# Substitutions in a nanobody designed against archaeal Rpo5

The target is the archaeal DNA-directed RNA polymerase subunit Rpo5.

Target sequence: MKKGKVSIHEHGLVPRHEIMEGGEVKELLEKYKIKKEQLPKIKSSDPVIKEIKAVMGDVVKIKRRSRTAGKFISYRLVIE

Starting nanobody (numbered sequentially, not by an antibody scheme): QLQLVESGGGLVQAGGSLRLSCTASGRADIMGWFRQGPGKEREFVASIIVPLDITYYADSVKGRFTISRDNAKNTLYLQMNSLKSEDTAVYYCAKGVISGSGYAYTSESAFDVWGKGTRVTVSS

In silico complex, binder last:
């Protein structure tokens, strides 16, 4: 019924969710001197996580746009 | 461009609440609040790693103060609840860019740009 709706209708102006590669995750954690488990969480049951097929333990990069602050990036650790 | 403007300071009774604001421009990896009480050295209050929303608090304020930010307005907040006379101080907003190793997110050395401060007085 609603298959692919989010992926079809979310172009250009909506947040993009990308699975980070292991090397990129390592660089992020090294830059901020943090552990992966300190990142804010998102559940694997979240519709967007299911759509991009991310799994527990993945780090998802979220690219957003703000009317006043421009573009910015946030990070989430996928949990169950 | 590299200006930090604090606001929200004032006189408040013990047990009361106050919210400080800090408007920033430019890039920051970390933002935070420090304070300097009468006759004391400046001390750490709270900090936040900006893109990660990871926060740190001085033990003396844990459970009473909350640091937060609004990316849309590029504004840092410090919500102060259950205020005590010991919280009387000039509060400074600060920001920094992370480079190299050995970061201490609770140390002044992590912060490069400082505001002029806003005074908070807690009456008993």

All structures and effects on binding described here are computed predictions, not laboratory measurements.

## Round 1: Y56N

Y56N, just after the binder's CDR2 loop, ranks lower than the starting design. The original tyrosine only grazes target Q38, yet with asparagine the nanobody cannot be placed reliably on the target. So light a contact does not readily explain the loss, and the ring may also support the binder's own structure.

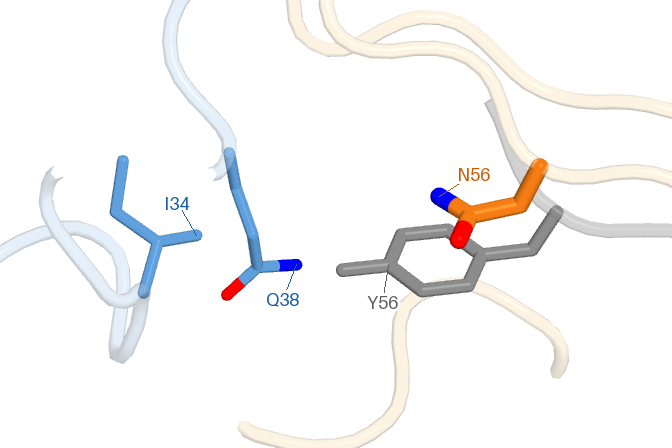
Y56N beside target I34 and Q38, with the old side chain in gray, the new one in orange and target residues in blue. In every panel, a dashed line is a polar contact in that particular model; the description keeps to bonds found in a majority of the models.

## Round 2: G100D

In CDR3, G100D leaves predicted affinity about where it was. Glycine brushes target K33, and aspartate does no more. Although the charges are complementary, no salt bridge appears, and the substitution is not kept.

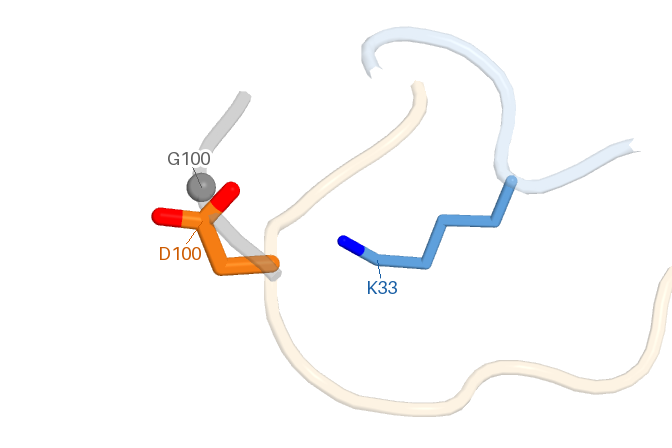
G100D with target K33.

## Round 3: L52M

The CDR2 substitution L52M ranks about level with the starting design. Leucine nestles against target L28, Y32, I34, L39 and Y75, a largely hydrophobic patch, and methionine reaches the same residues. Elsewhere, binder N74 gains a contact with target A69, to no evident benefit. The patch seems to accept a longer, flexible nonpolar chain without rewarding it, and leucine stays.

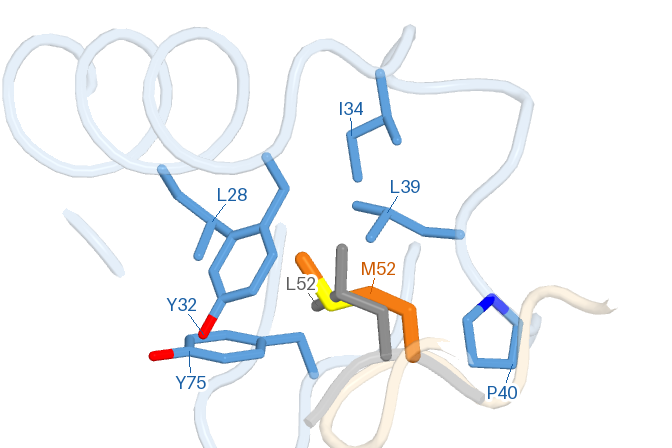
L52M among target L28, Y32, I34, L39, P40 and Y75.

## Round 4: Y103E

With Y103E in CDR3, the design comes out neither ahead nor behind in the prediction. Tyrosine lies against target K33, whereas glutamate makes no lasting contact with the target despite its opposite charge to lysine. The packing against K33 therefore appears dispensable. The substitution is not carried forward.

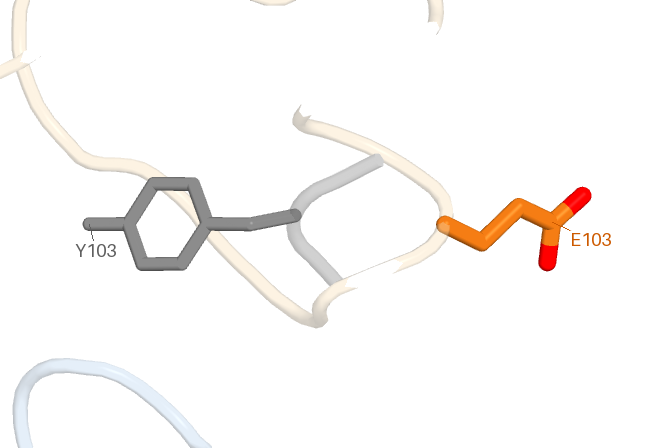
Y103E, with the old binder laid onto the new pose and no target residue near enough to draw.

## Round 5: S101R

S101R, also in CDR3, makes no appreciable difference to the ranking. Neither serine nor the much longer arginine holds a consistent contact with the target, which suggests that this position lies outside the interface. Serine is retained.

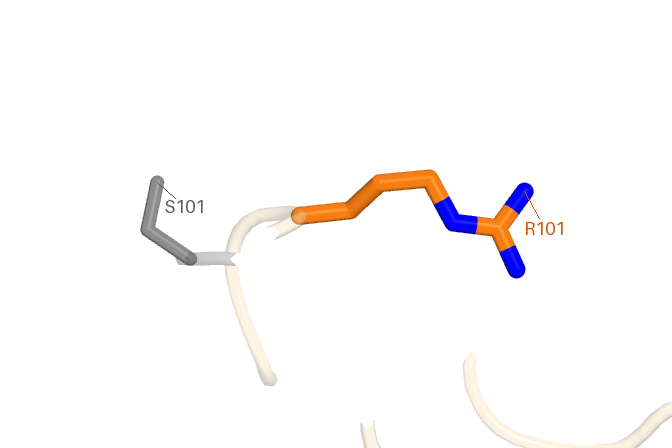
S101R, with the old binder superimposed on the new pose and no target residue within drawing distance.

## Round 6: I49S

The CDR2 variant I49S is a poorer predicted binder than the starting design. Isoleucine rests against target Y32, a helix residue that binder P51, L52 and I98 also contact. With serine, the prediction finds no dependable arrangement of the complex. A small polar side chain probably cannot supply the nonpolar surface that the tyrosine ring packs against.

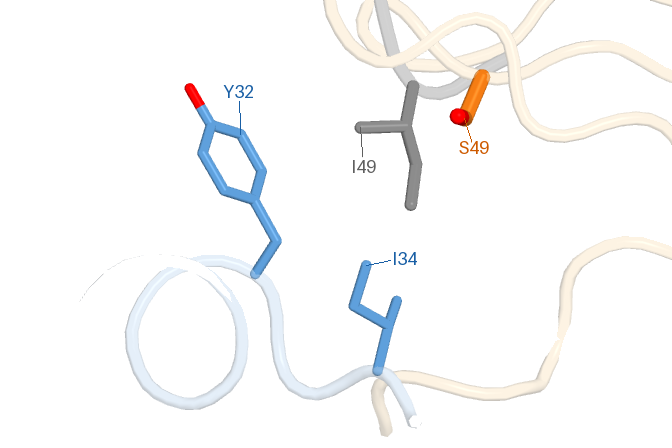
I49S next to target Y32 and I34.

## Round 7: Y103F

Predicted affinity is essentially unchanged by Y103F, which removes a hydroxyl from CDR3. Phenylalanine keeps the ring but loses the packing against target K33 and has no steady partner in its place. As with glutamate, giving up this contact has no apparent cost. The starting sequence remains the best design so far.

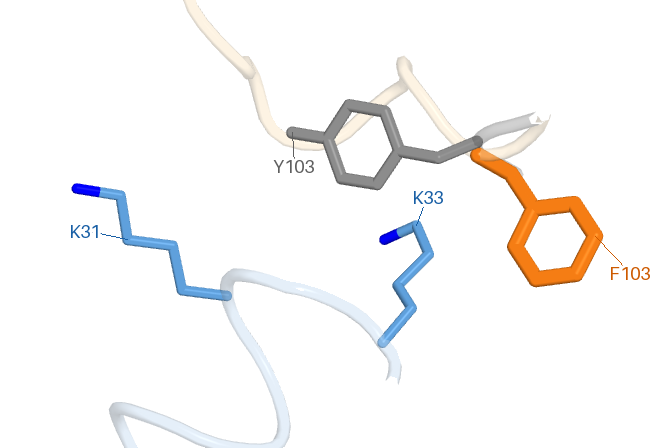
Y103F with target K31 and K33.

## Round 8: Y56L

Y56L, at the position following CDR2, comes out behind in the prediction. Tyrosine's glancing contact with target Q38 gives way to a complex whose geometry is uncertain. Since nonpolar leucine and polar asparagine both fall short, hydrophobicity alone seems insufficient here, and the ring or its hydroxyl may be what matters.

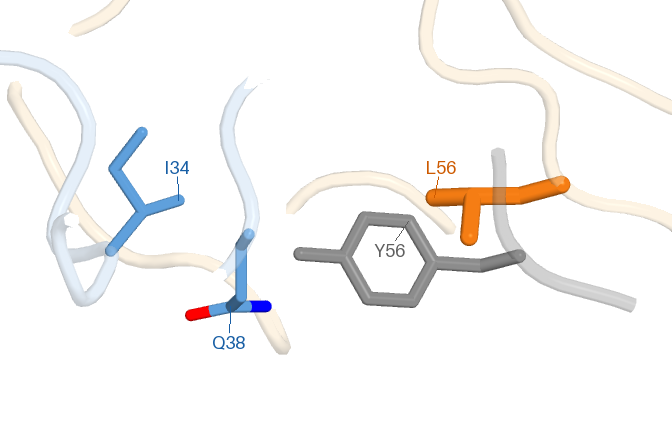
Y56L near target I34 and Q38.

## Round 9: I54Y

Introducing I54Y into CDR2 lowers predicted affinity. Isoleucine fits against target I34, in a loop, and Q38, in a helix, but the tyrosine variant has no well-defined binding mode. Its ring may be too bulky for the space beside these residues, although no contacts are available to confirm a clash.

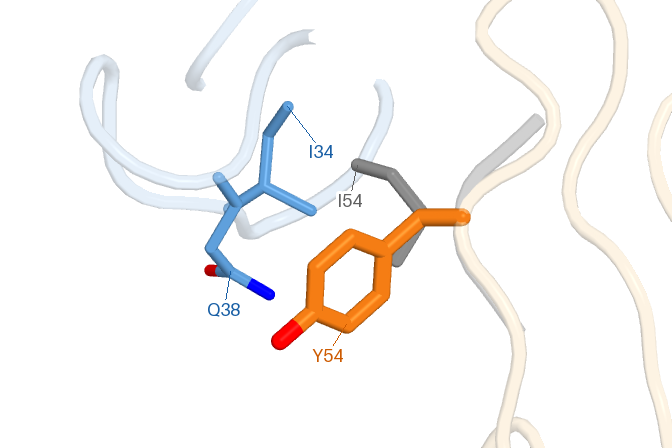
I54Y, with the variant laid onto the earlier design's pose beside target I34 and Q38.

## Round 10: P51Y

P51Y in CDR2 ranks on a par with the starting design. Proline sits against target Y32 and Y75, while tyrosine only skims Y32, I73, S74 and Y75. The larger side chain seems to trade close packing for a broader, looser touch, and it is not adopted. Proline's rigid backbone is apparently not required at this position.

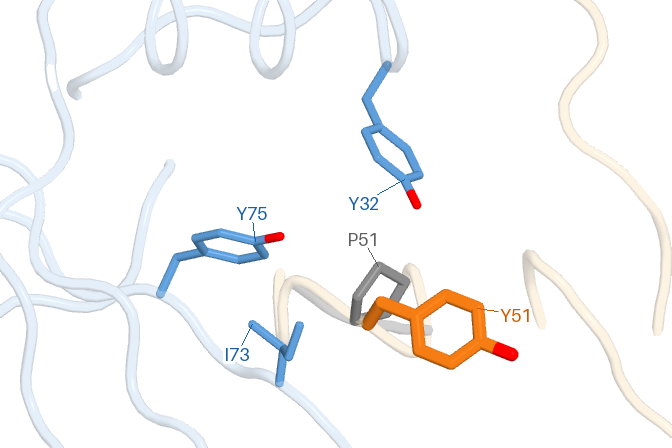
P51Y with target Y32, I73 and Y75.

## Round 11: Y105D

The design carrying Y105D in CDR3 ranks lower. Tyrosine forms a hydrogen bond to the backbone of target Y32, and with aspartate the binder's placement becomes unreliable. The substitution removes the ring and its hydroxyl while adding a charge, so this round alone cannot separate those effects.

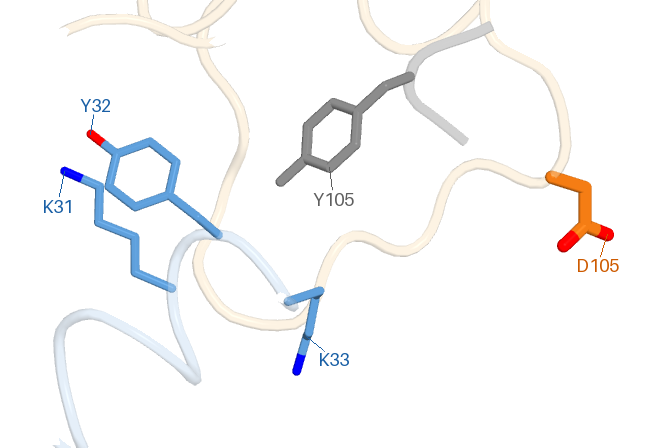
Y105D, with the variant superimposed on the earlier design's pose near target K31, Y32 and K33.

## Round 12: Y105F

At the same position, Y105F yields about the same predicted affinity as the starting design. Packing against target Y32 replaces the hydrogen bond to its backbone. Binder P51 gains a backbone-to-backbone hydrogen bond with target Y75, and binder I98 gains packing and a backbone hydrogen bond with target K31, while binder L52 loses touch with target L39.

Together with Y105D, this suggests that the ring matters more than the hydroxyl, though the new contacts may be compensating for the lost bond. Tyrosine stays.

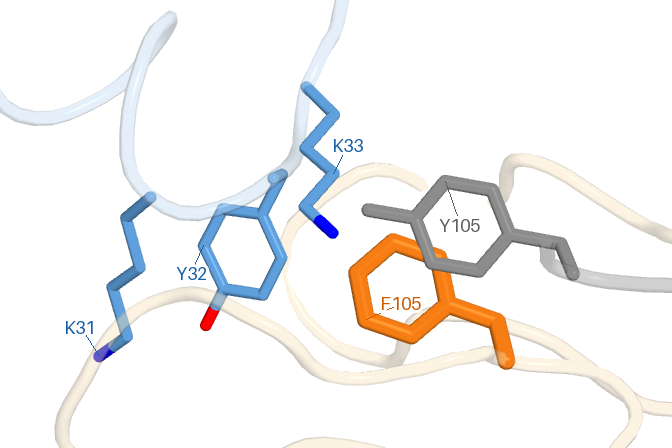
Y105F alongside target K31, Y32 and K33.

## Round 13: I49N

I49N in CDR2 falls behind the starting design in the prediction. Where isoleucine leans on target Y32, asparagine leaves the complex without a trustworthy structure. Asparagine is closer to isoleucine in size than serine is, so the shared outcome points to a need for nonpolar character at this position.

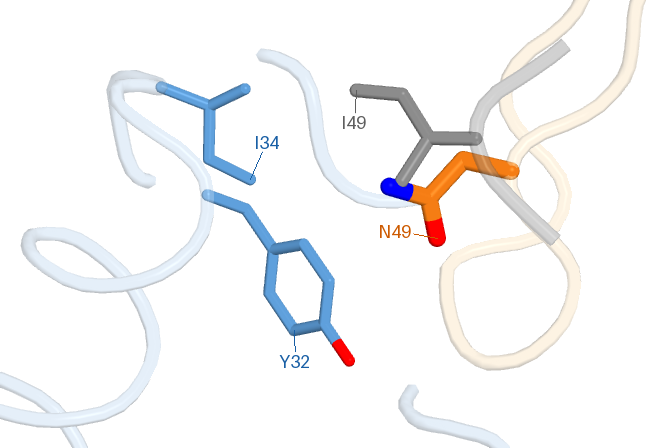
I49N beside target Y32 and I34.

## Round 14: P51E

P51E in CDR2 comes out ahead of the starting design in the prediction. Glutamate preserves proline's packing against target Y32 and Y75, adds hydrogen bonds to both, and forms a salt bridge with target K31. Nearby, binder I54 now also reaches target L39.

The gain plausibly arises because glutamate's methylene groups can lie against the rings while its carboxylate engages polar groups at the edge of the hydrophobic patch. Tyrosine at this position made none of those polar bonds. The P51E variant becomes the best design so far.

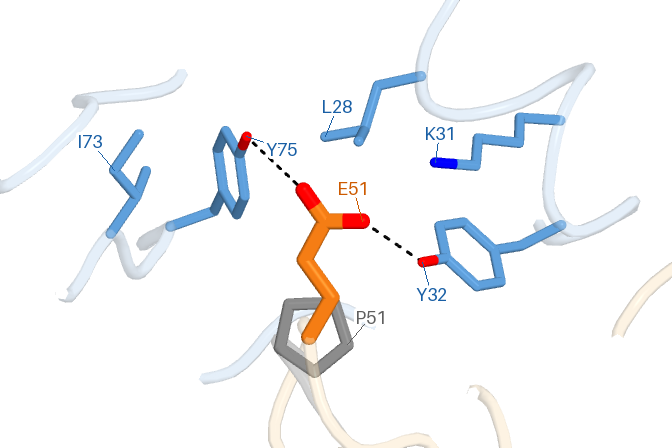
P51E among target L28, K31, Y32, I73 and Y75.

## Round 15: I98V

Added to the P51E design, the CDR3 substitution I98V leaves the ranking much the same. Both isoleucine and valine press against target Y32, so the extra carbon of isoleucine seems unnecessary for that contact. With nothing gained, I98 is retained.

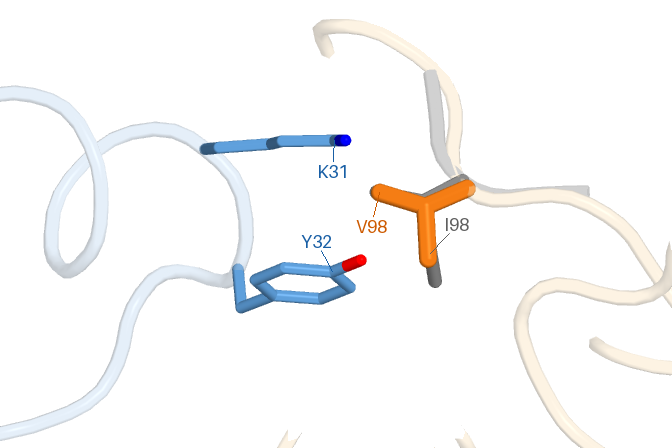
I98V with target K31 and Y32.

## Round 16: I54P

With I54P in CDR2, predicted affinity is far lower than for the best design so far. Isoleucine contacts target I34, Q38 and L39, whereas the proline variant settles into no convincing orientation. Proline restricts the backbone and lacks an amide hydrogen, so it may distort the loop that also presents binder E51 and L52 to the target.

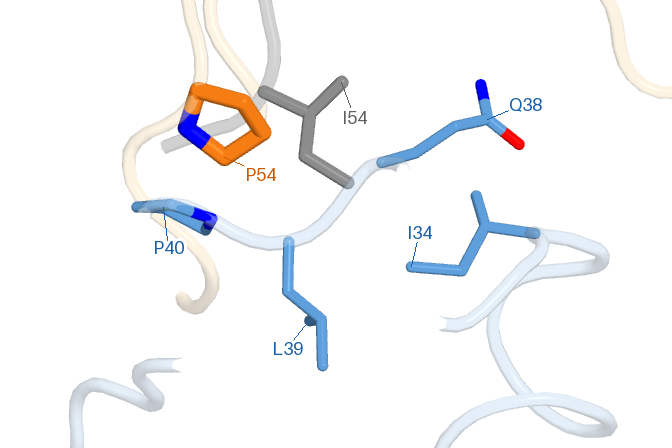
I54P near target I34, Q38, L39 and P40.

## Round 17: L52I

L52I, in the middle of CDR2, gives a poorer predicted binder than the P51E design. Isoleucine keeps leucine's contacts with target L28, Y32, I34 and Y75 but no longer reaches L39. Methionine did reach it and was tolerated, so branching next to the backbone may fit this patch less well. The missing contact may not be the whole cause, because Y105F also lost it without a penalty.

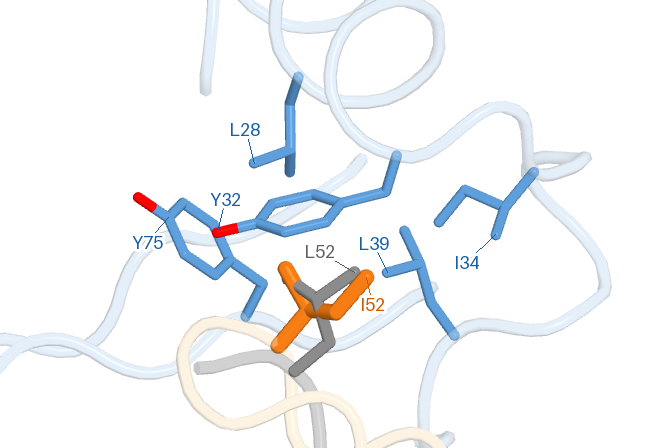
L52I among target L28, Y32, I34, L39 and Y75.

## Round 18: G100S

The CDR3 substitution G100S ranks higher than the P51E design. Glycine makes only a marginal contact with target K33, and serine has no persistent target contact, so the contacts do not explain the gain. Serine might steady the loop, but aspartate gave no benefit in the starting design, so simply replacing glycine may not be enough. G100S is carried forward with P51E.

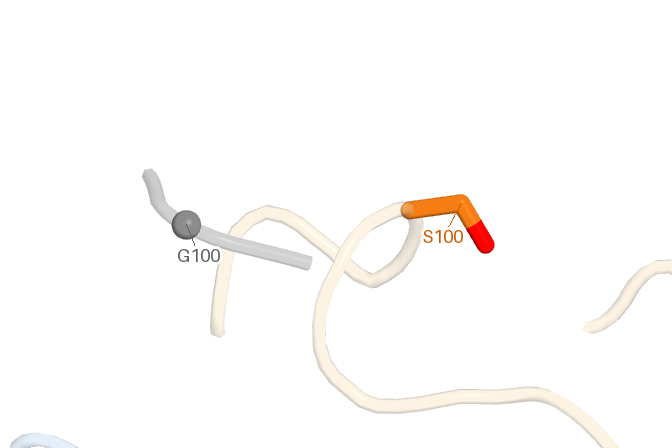
G100S, with the old binder laid onto the new pose and no target residue close enough to show.

## Round 19: I54V

Predicted affinity is higher when I54V is added to CDR2 of the design carrying P51E and G100S. Valine maintains the packing against target Q38 and L39 and gives up that against I34. A lost contact does not itself explain a gain, but the smaller side chain may let the loop sit more comfortably. That reading fits the lower rank of bulky tyrosine, and valine avoids proline's backbone constraint. The substitution is kept.

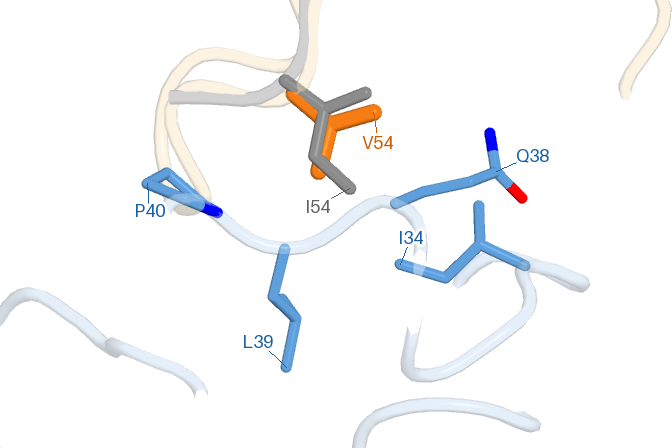
I54V beside target I34, Q38, L39 and P40.

## The design with P51E, I54V and G100S

The best design overall combines P51E, I54V and G100S. It ranks far higher than the starting nanobody, and its interface is predicted with confidence.

Final sequence: QLQLVESGGGLVQAGGSLRLSCTASGRADIMGWFRQGPGKEREFVASIIVELDVTYYADSVKGRFTISRDNAKNTLYLQMNSLKSEDTAVYYCAKGVISSSGYAYTSESAFDVWGKGTRVTVSS

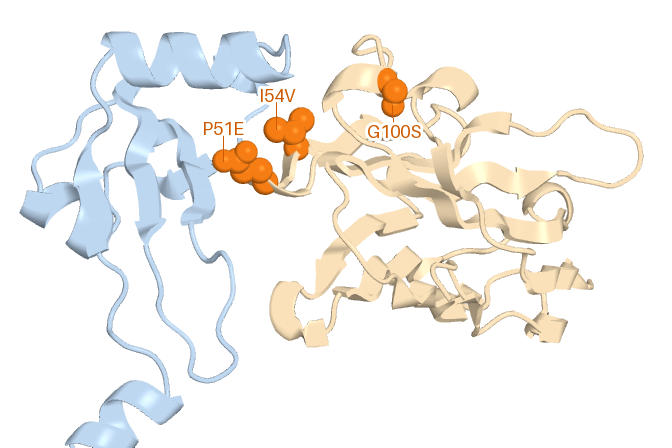
The whole final complex, with the target in pale blue, the binder in pale orange and the side chains that differ from the start as orange spheres.

## What the predictions favor against Rpo5

The modelled interface centers on target Y32 and the adjoining patch of L28, I34, L39 and Y75. Binder L52 spans this patch. Leucine suits the position, methionine is tolerated, and isoleucine ranks lower. At binder position 51, the predictions favor glutamate, which pairs with target K31 and hydrogen-bonds to target Y32 and Y75. At position 54 they favor a compact aliphatic side chain against target Q38 and L39, with valine ahead of isoleucine.

Other binder residues surround target Y32. Position 49 appears to need a nonpolar side chain such as isoleucine, position 98 accepts isoleucine or valine, and position 105 accepts tyrosine or phenylalanine. Binder Y56, which hydrogen-bonds to target Q38 in the final complex, is preferred to both replacements tried. Serine is favored at binder position 100 for reasons the contacts do not reveal, while the substitutions tried at 101 and 103 make little difference.

The predictions disfavor small polar residues at binder position 49, aspartate at 105, asparagine or leucine at 56, and tyrosine or especially proline at 54. Among the charges introduced, only the glutamate at 51 raises predicted affinity, at a position where it finds polar partners while preserving the existing packing.